# Designing a nanobody against LSm1

This site on U6 snRNA-associated Sm-like protein LSm1 poses a mixed chemical problem: hydrophobic side chains and backbone groups on its strands and loops lie among glutamates and lysines. A binder must cover the greasy parts while accommodating the polar ones. All structures and outcomes here are computed, with nothing measured at the bench.

Target sequence: MSFSNASLCDEVDKKLIVVLRDGKKFIGVMRTFDQFANIILQDTVERIYVGNCYSDKYLGVFFIRGDNVVILGEIVCLEYESIG

Starting nanobody, the first lead: QVQLVESGGGSVQAGGSLRLSCAASGQTSLIVRIGWFRQAPGKEREGVAALLPLLPDTYYADSVKGRFTVSLDNAKNTVYLQMNSLKPEDTALYYCAARTAYDLARGRRTGGSYWGQGTQVTVSA

Modelled complex:
Amino acid sequence: MSFSNASLCDEVDKKLIVVLRDGKKFIGVMRTFDQFANIILQDTVERIYVGNCYSDKYLGVFFIRGDNVVILGEIVCLEYESIG
Amino acid sequence: QVQLVESGGGSVQAGGSLRLSCAASGQTSLIVRIGWFRQAPGKEREGVAALLPLLPDTYYADSVKGRFTVSLDNAKNTVYLQMNSLKPEDTALYYCAARTAYDLARGRRTGGSYWGQGTQVTVSA
């Protein structure tokens, strides 16, 4: 997988949701990444879904291989900057 | 790649209620945040309520907590904002806005910000 470093630079120090190929979902603050989109998250939880419920498993500092990532997006609550 | 169409705005007296709708179409599976923002004359645009479909979680501005409820109908790809106990201070142009994720499985960046045209809400004293 090839990925533009400029795209991920804007997401450093932001809280992200990361969805992996196996369907696992991680929430954490991205502190660093590399050219292969390998990433390190801080304050990381895995959200594990069972039926209609979920639990959060706390992982702390967590490494994710870029080739396992399907979706990566900033958890933006009410701060939504727009130009115009 | 995501289109948003708002409806439900109008005029109401203080204490009244309105429900706004935002129909989303296109690549809706990439939406990581969809919600409502508002802008009153002479003021900066502010977030009102948001929903994170992939989690899911909801968030509210302090000024609307307890009065407004955001919800999602996944079958219709439609987000609602139920606004109760409306105040003149709620008068604003209300926008539906969505932010999409990066789709890394296909080696392409598809993240972006998408806005509806807005719907006017006017609350008279």

Numbering runs sequentially along each chain rather than by an antibody scheme. Every swap is in the binder.

## Round 1: Ile54 and Ser57

Isoleucine in place of Leu54, with serine in place of Asp57, ranks far worse than the current lead. In CDR2, Leu54 rests against target Ile17 and makes a backbone hydrogen bond to target Lys25, while Asp57 pairs with target Arg47. The variant has no reliable docked structure, so either the altered branching or the missing charge could be responsible.

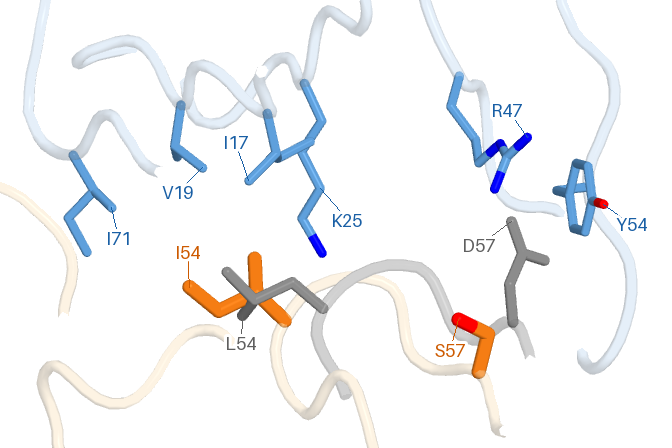
Isoleucine replacing Leu54 and serine replacing Asp57 near target Ile17, Lys25 and Arg47, with old side chains gray, new ones orange and target residues blue. Each close-up shows one of several predicted models, with close polar atoms joined by dashes; the discussion ignores those that don't recur across predictions.

## Round 2: Pro98 and Val102

Proline in place of Ala98 and valine in place of Tyr102 are together predicted to be strongly deleterious. In CDR3, Ala98 has no consistent contact, but Tyr102 lies against target Ser7, Glu11 and Leu72 and hydrogen-bonds to each. The complex becomes uncertain. Valine lacks tyrosine's reach and hydroxyl, though proline could also distort the loop.

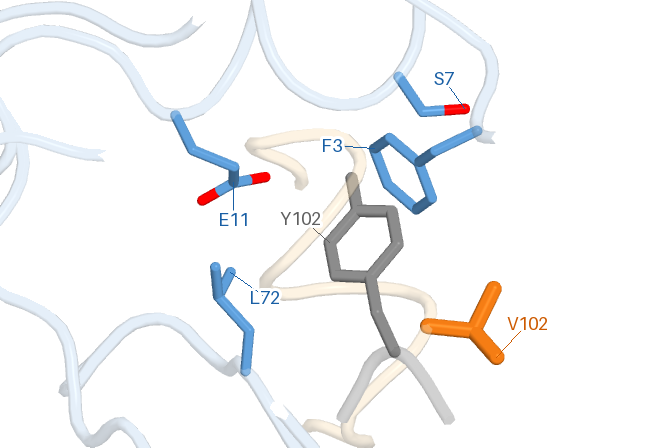
Valine replacing Tyr102, overlaid on the earlier pose beside target Ser7, Glu11 and Leu72.

## Round 3: Trp59

Tryptophan in place of Tyr59 ranks worse. Both CDR2 rings cover target Cys77 and Leu78, so the extra bulk finds no new partner. The contacts leave the drop unexplained.

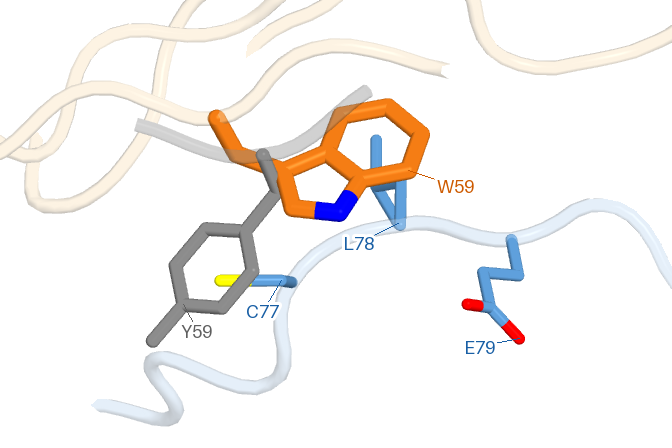
Tryptophan replacing Tyr59 beside target Cys77 and Leu78.

## Round 4: Arg54

Arginine in place of Leu54 is predicted to be highly deleterious, and no dependable binding mode remains. This single swap shows that the position matters. A long cation probably suits neither hydrophobic target Ile17 nor the nearby positive Lys25.

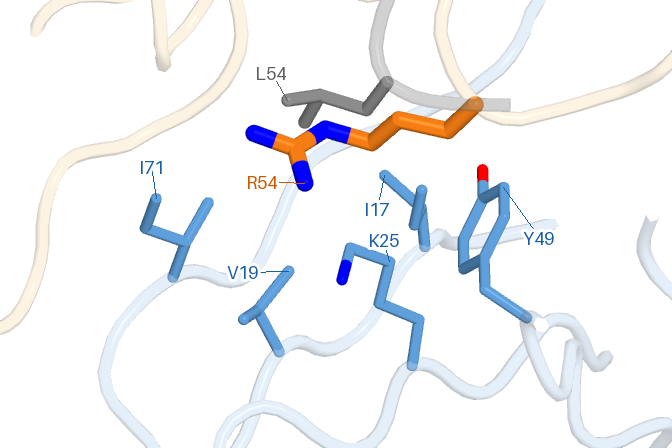
Arginine replacing Leu54 near target Ile17 and Lys25.

## Round 5: Phe54 and Thr104

With phenylalanine in place of Leu54 and threonine in place of Leu104, the design ranks far worse. Leu104 in CDR3 sits against target Phe3, Val69 and Leu72, pairing its backbone with target Val70. The variant cannot be placed confidently. Threonine may cover that patch poorly, or the ring may crowd target Ile17.

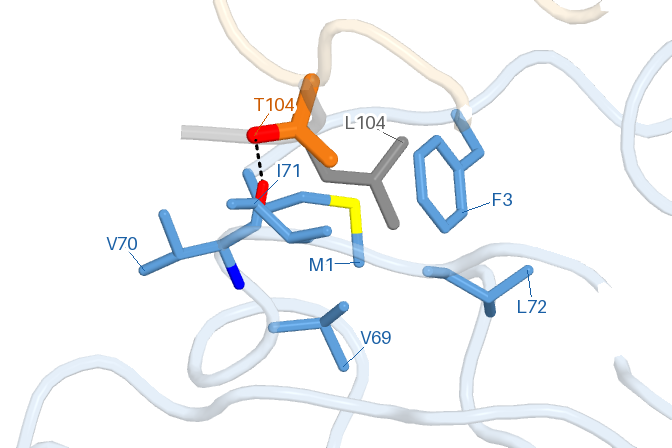
Threonine replacing Leu104 near target Phe3, Val69, Val70 and Leu72.

## Round 6: Ile30 and Ala59

Isoleucine in place of Leu30 plus alanine in place of Tyr59 ranks worse. CDR1 position 30 loses its faint touch on target Ile71, and Ala59 keeps target Leu78 but not Cys77. Binder Leu104 also leaves target Leu72. Thinner hydrophobic coverage may outweigh new contacts with target Ile75 and Phe3.

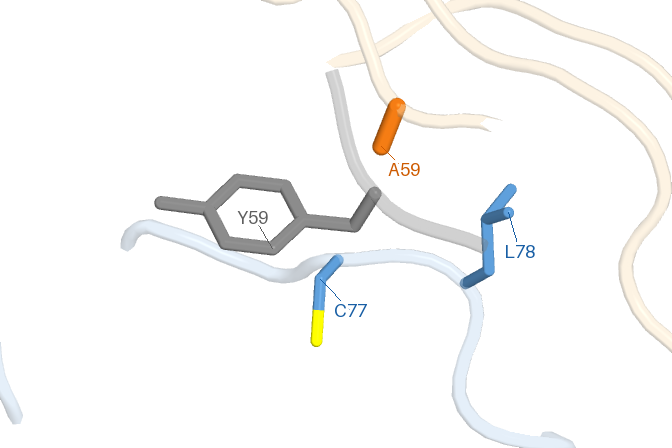
Alanine replacing Tyr59 beside target Cys77 and Leu78.

## Round 7: Thr32 and Pro109

Threonine in place of Val32 and proline in place of Arg109 rank better, and both are carried forward. Before and after, CDR1 position 32 only grazes target Ile17, Gly73 and Glu74, and CDR3 position 109 grazes target Ser7. The benefit may be indirect: binder Arg33 gains a hydrogen bond to the backbone of target Glu79, and binder Arg99 is no longer near the like charge of target Lys14. Neither swap can be credited alone.

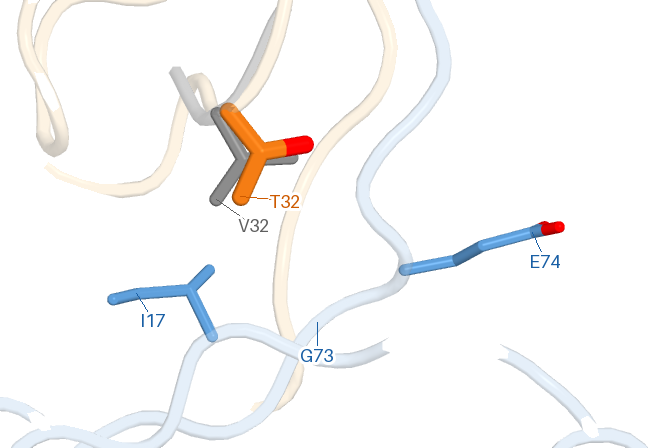
Threonine replacing Val32 near target Ile17, Gly73 and Glu74.

## Round 8: Ile54 and His102

Combining isoleucine in place of Leu54 with histidine in place of Tyr102 ranks far worse. The current lead's Leu54 makes backbone hydrogen bonds to target Lys25 and Tyr49, whereas the variant has no trustworthy pose. Isoleucine's branching may disturb that arrangement, or histidine may fall short of target Glu11.

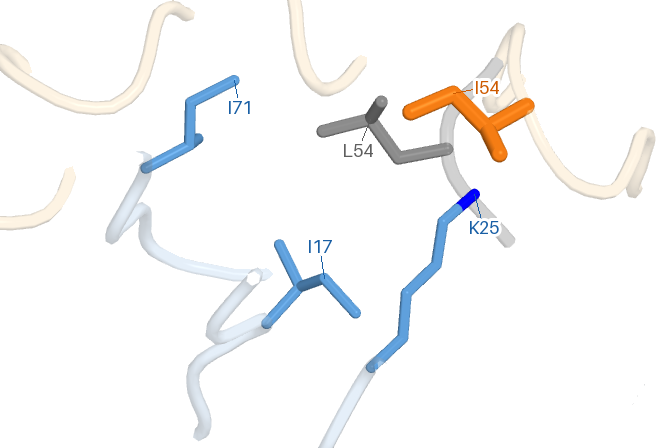
Isoleucine replacing Leu54, overlaid on the earlier pose near target Ile17 and Lys25.

## Round 9: Arg54 and Ser102

Arginine in place of Leu54, alongside serine in place of Tyr102, is predicted to be severely deleterious. Docking is again uncertain. Serine has no ring to span target Ser7, Glu11 and Leu72, but Arg54 alone already ranks far worse, so little is learned about position 102.

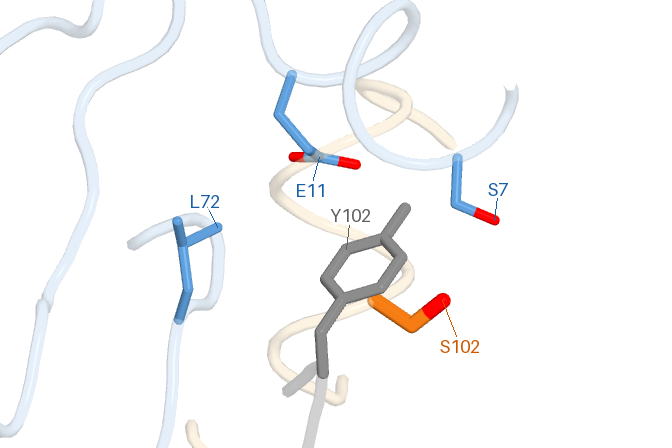
Serine replacing Tyr102, overlaid on the earlier pose beside target Ser7, Glu11 and Leu72.

## Round 10: Pro30 and Asn103

Proline in place of Leu30 and asparagine in place of Asp103 rank far worse. Position 30 still meets target Ile71, and CDR3 position 103 still brushes target Val70. However, binder Arg33 loses its hydrogen bonds to the backbone of target Cys77 and Glu79, and framework Phe37 leaves target Tyr80. Proline might reshape CDR1, though the swaps cannot be separated.

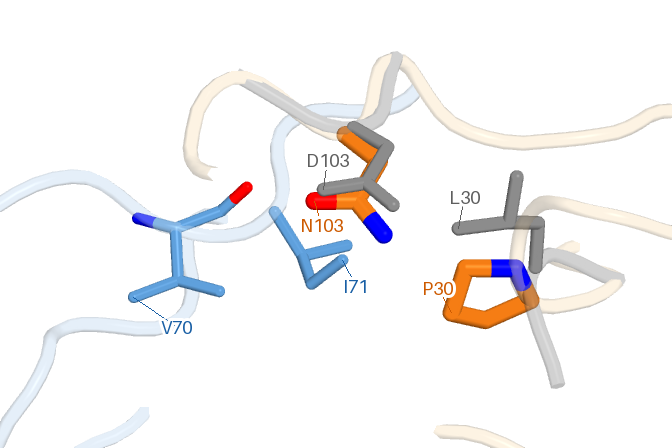
Proline replacing Leu30 and asparagine replacing Asp103 near target Ile71 and Val70.

## Round 11: Tyr52 and Asp113

The design ranks far worse with tyrosine in place of Leu52 and aspartate in place of Ser113. Where CDR2 Leu52 only skims target Ile75 and Val76, tyrosine presses against both and hydrogen-bonds to the Val76 backbone. In CDR3, position 113 loses its slight contact with target Ile83. Meanwhile, binder Arg33 loses its hold on target Val76, Cys77 and Glu79, suggesting that the new contacts displace more valuable ones.

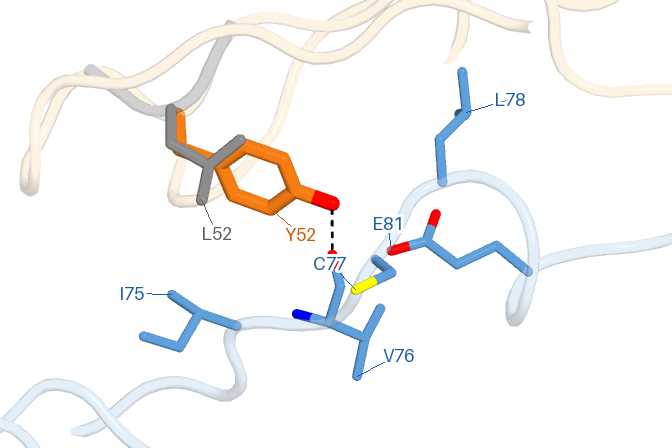
Tyrosine replacing Leu52 beside target Ile75 and Val76.

## Round 12: Ile28 and Val113

Isoleucine in place of Thr28, with valine in place of Ser113, is predicted to be strongly deleterious. CDR1 position 28 stays clear of the target, while Val113 meets target Glu81, an unpromising partner for a nonpolar group. Binder Arg33 loses target Val76 and Glu79, and binder Phe37 loses target Tyr80, possibly because that target loop shifts.

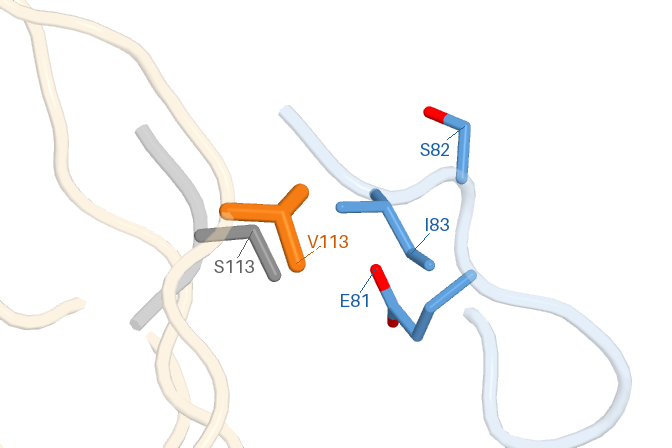
Valine replacing Ser113 near target Glu81 and Ile83.

## Round 13: Gln33

Glutamine in place of Arg33 ranks far worse. It keeps the contact with target Val76 and the hydrogen bond to Cys77, but not the bond to Glu79. Framework Phe37 and Trp115 also part from target Leu78 and Tyr80, respectively. Arginine's longer, charged side chain probably holds this acidic loop against the nanobody.

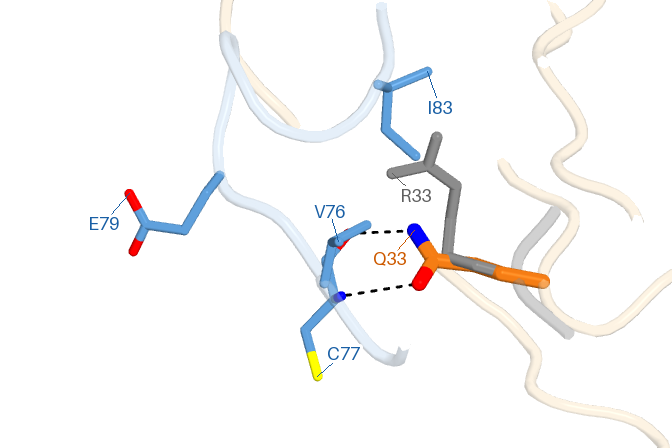
Glutamine replacing Arg33 near target Val76, Cys77 and Glu79.

## Round 14: Arg111

Arginine in place of Gly111 is predicted to be beneficial and joins the current lead. The CDR3 glycine has no lasting contact, whereas arginine lies along target Glu11 and forms a salt bridge with it. Binder Tyr102 also gains target Leu8. These additions apparently outweigh the nearby positive charge of target Lys14.

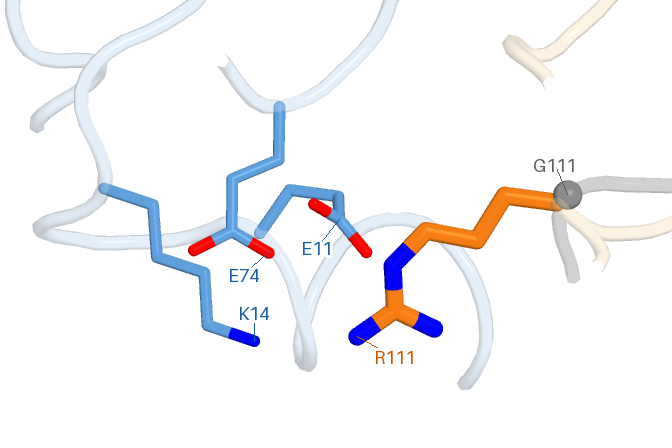
Arginine replacing Gly111 near target Glu11 and Lys14.

## Round 15: Lys99

Lysine in place of Arg99 ranks far worse. This CDR3 arginine forms salt bridges with target Glu74 and Glu81. Lysine stays against target Val76 but pairs with Glu79 instead, and binder Arg33 loses its bond to target Cys77. The charge is unchanged, so the broad guanidinium group's geometry seems to matter.

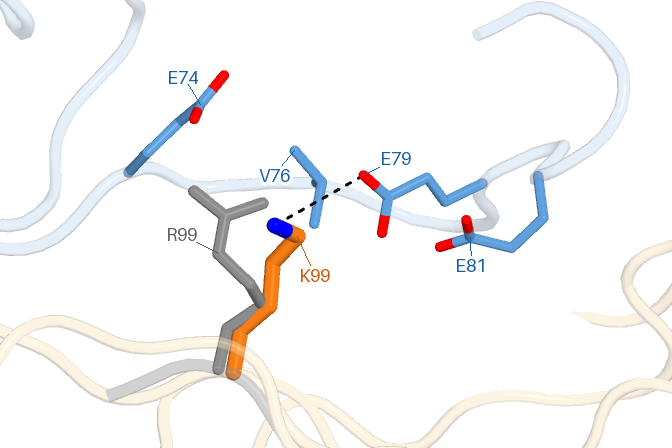
Lysine replacing Arg99 among target Glu74, Val76, Glu79 and Glu81.

## Round 16: Ile55

Isoleucine in place of Leu55 is predicted to be highly deleterious. It keeps this CDR2 position's backbone hydrogen bond to target Tyr49 and adds packing against target Ile17 and Ile75, while binder Phe37 loses target Glu79. The contacts do not account for so large a drop, though branching near the backbone might strain the loop.

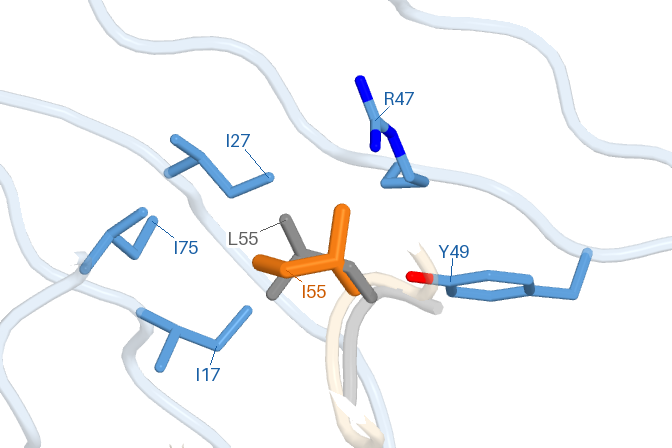
Isoleucine replacing Leu55 near target Ile17, Tyr49 and Ile75.

## Round 17: Arg29 and Tyr109

Arginine in place of Ser29 and tyrosine in place of Pro109 rank better, and both are kept. CDR1 position 29 only brushes target Ile71 either way. Pro109 has no stable contact, but tyrosine lies against target Leu8 and makes a backbone hydrogen bond to target Ser7. That makes it the likelier contributor, although neither swap is tried alone.

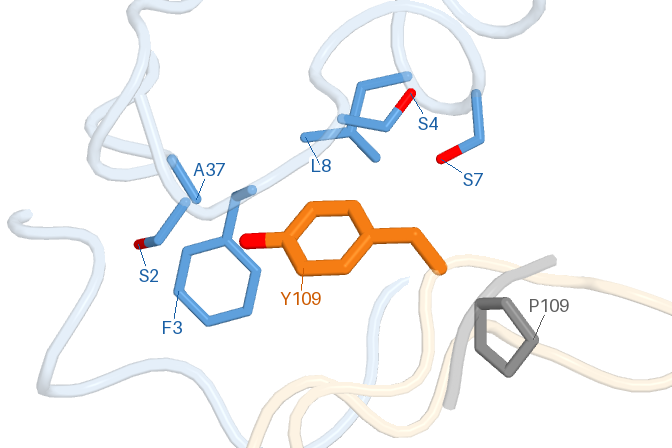
Tyrosine replacing Pro109 beside target Ser7 and Leu8.

## The resulting design

The best design overall carries Arg29, Thr32, Tyr109 and Arg111. It ranks far better than the start, with a confidently predicted interface.

Final sequence: QVQLVESGGGSVQAGGSLRLSCAASGQTRLITRIGWFRQAPGKEREGVAALLPLLPDTYYADSVKGRFTVSLDNAKNTVYLQMNSLKPEDTALYYCAARTAYDLARGRYTRGSYWGQGTQVTVSA

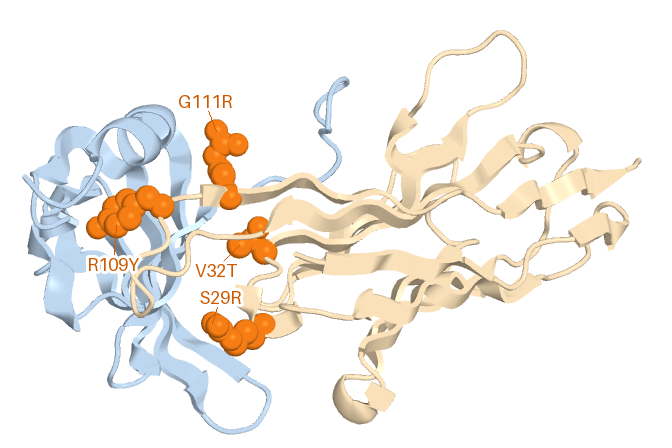
The final complex, with the target pale blue, the binder pale orange and side chains that differ from the start as orange spheres.

## What this target wants from a binder

The predictions favor leucines at binder positions 54 and 55, over the patch around target Ile17. They favor arginine at 33 for the backbone of target Cys77 and Glu79, at 99 for target Glu74, and at 111 for target Glu11. Tyrosine suits position 59, against target Cys77 and Leu78, while framework Phe37, Arg45 and Trp115 meet target Tyr80.

In CDR3, Tyr102 and Tyr109 cover the target helix around Ser7 and Leu8, and Leu104 and Ala105 pair with the backbone of target Val70. Support for particular side chains at 102, 104 and 109 rests on contacts and paired swaps only.

The models argue against a positive charge at 54, against seemingly conservative swaps such as isoleucine at 55 or lysine at 99, and against new contacts that cost Arg33 its hydrogen bonds. The predicted gains all come from positions that begin with little or no target contact.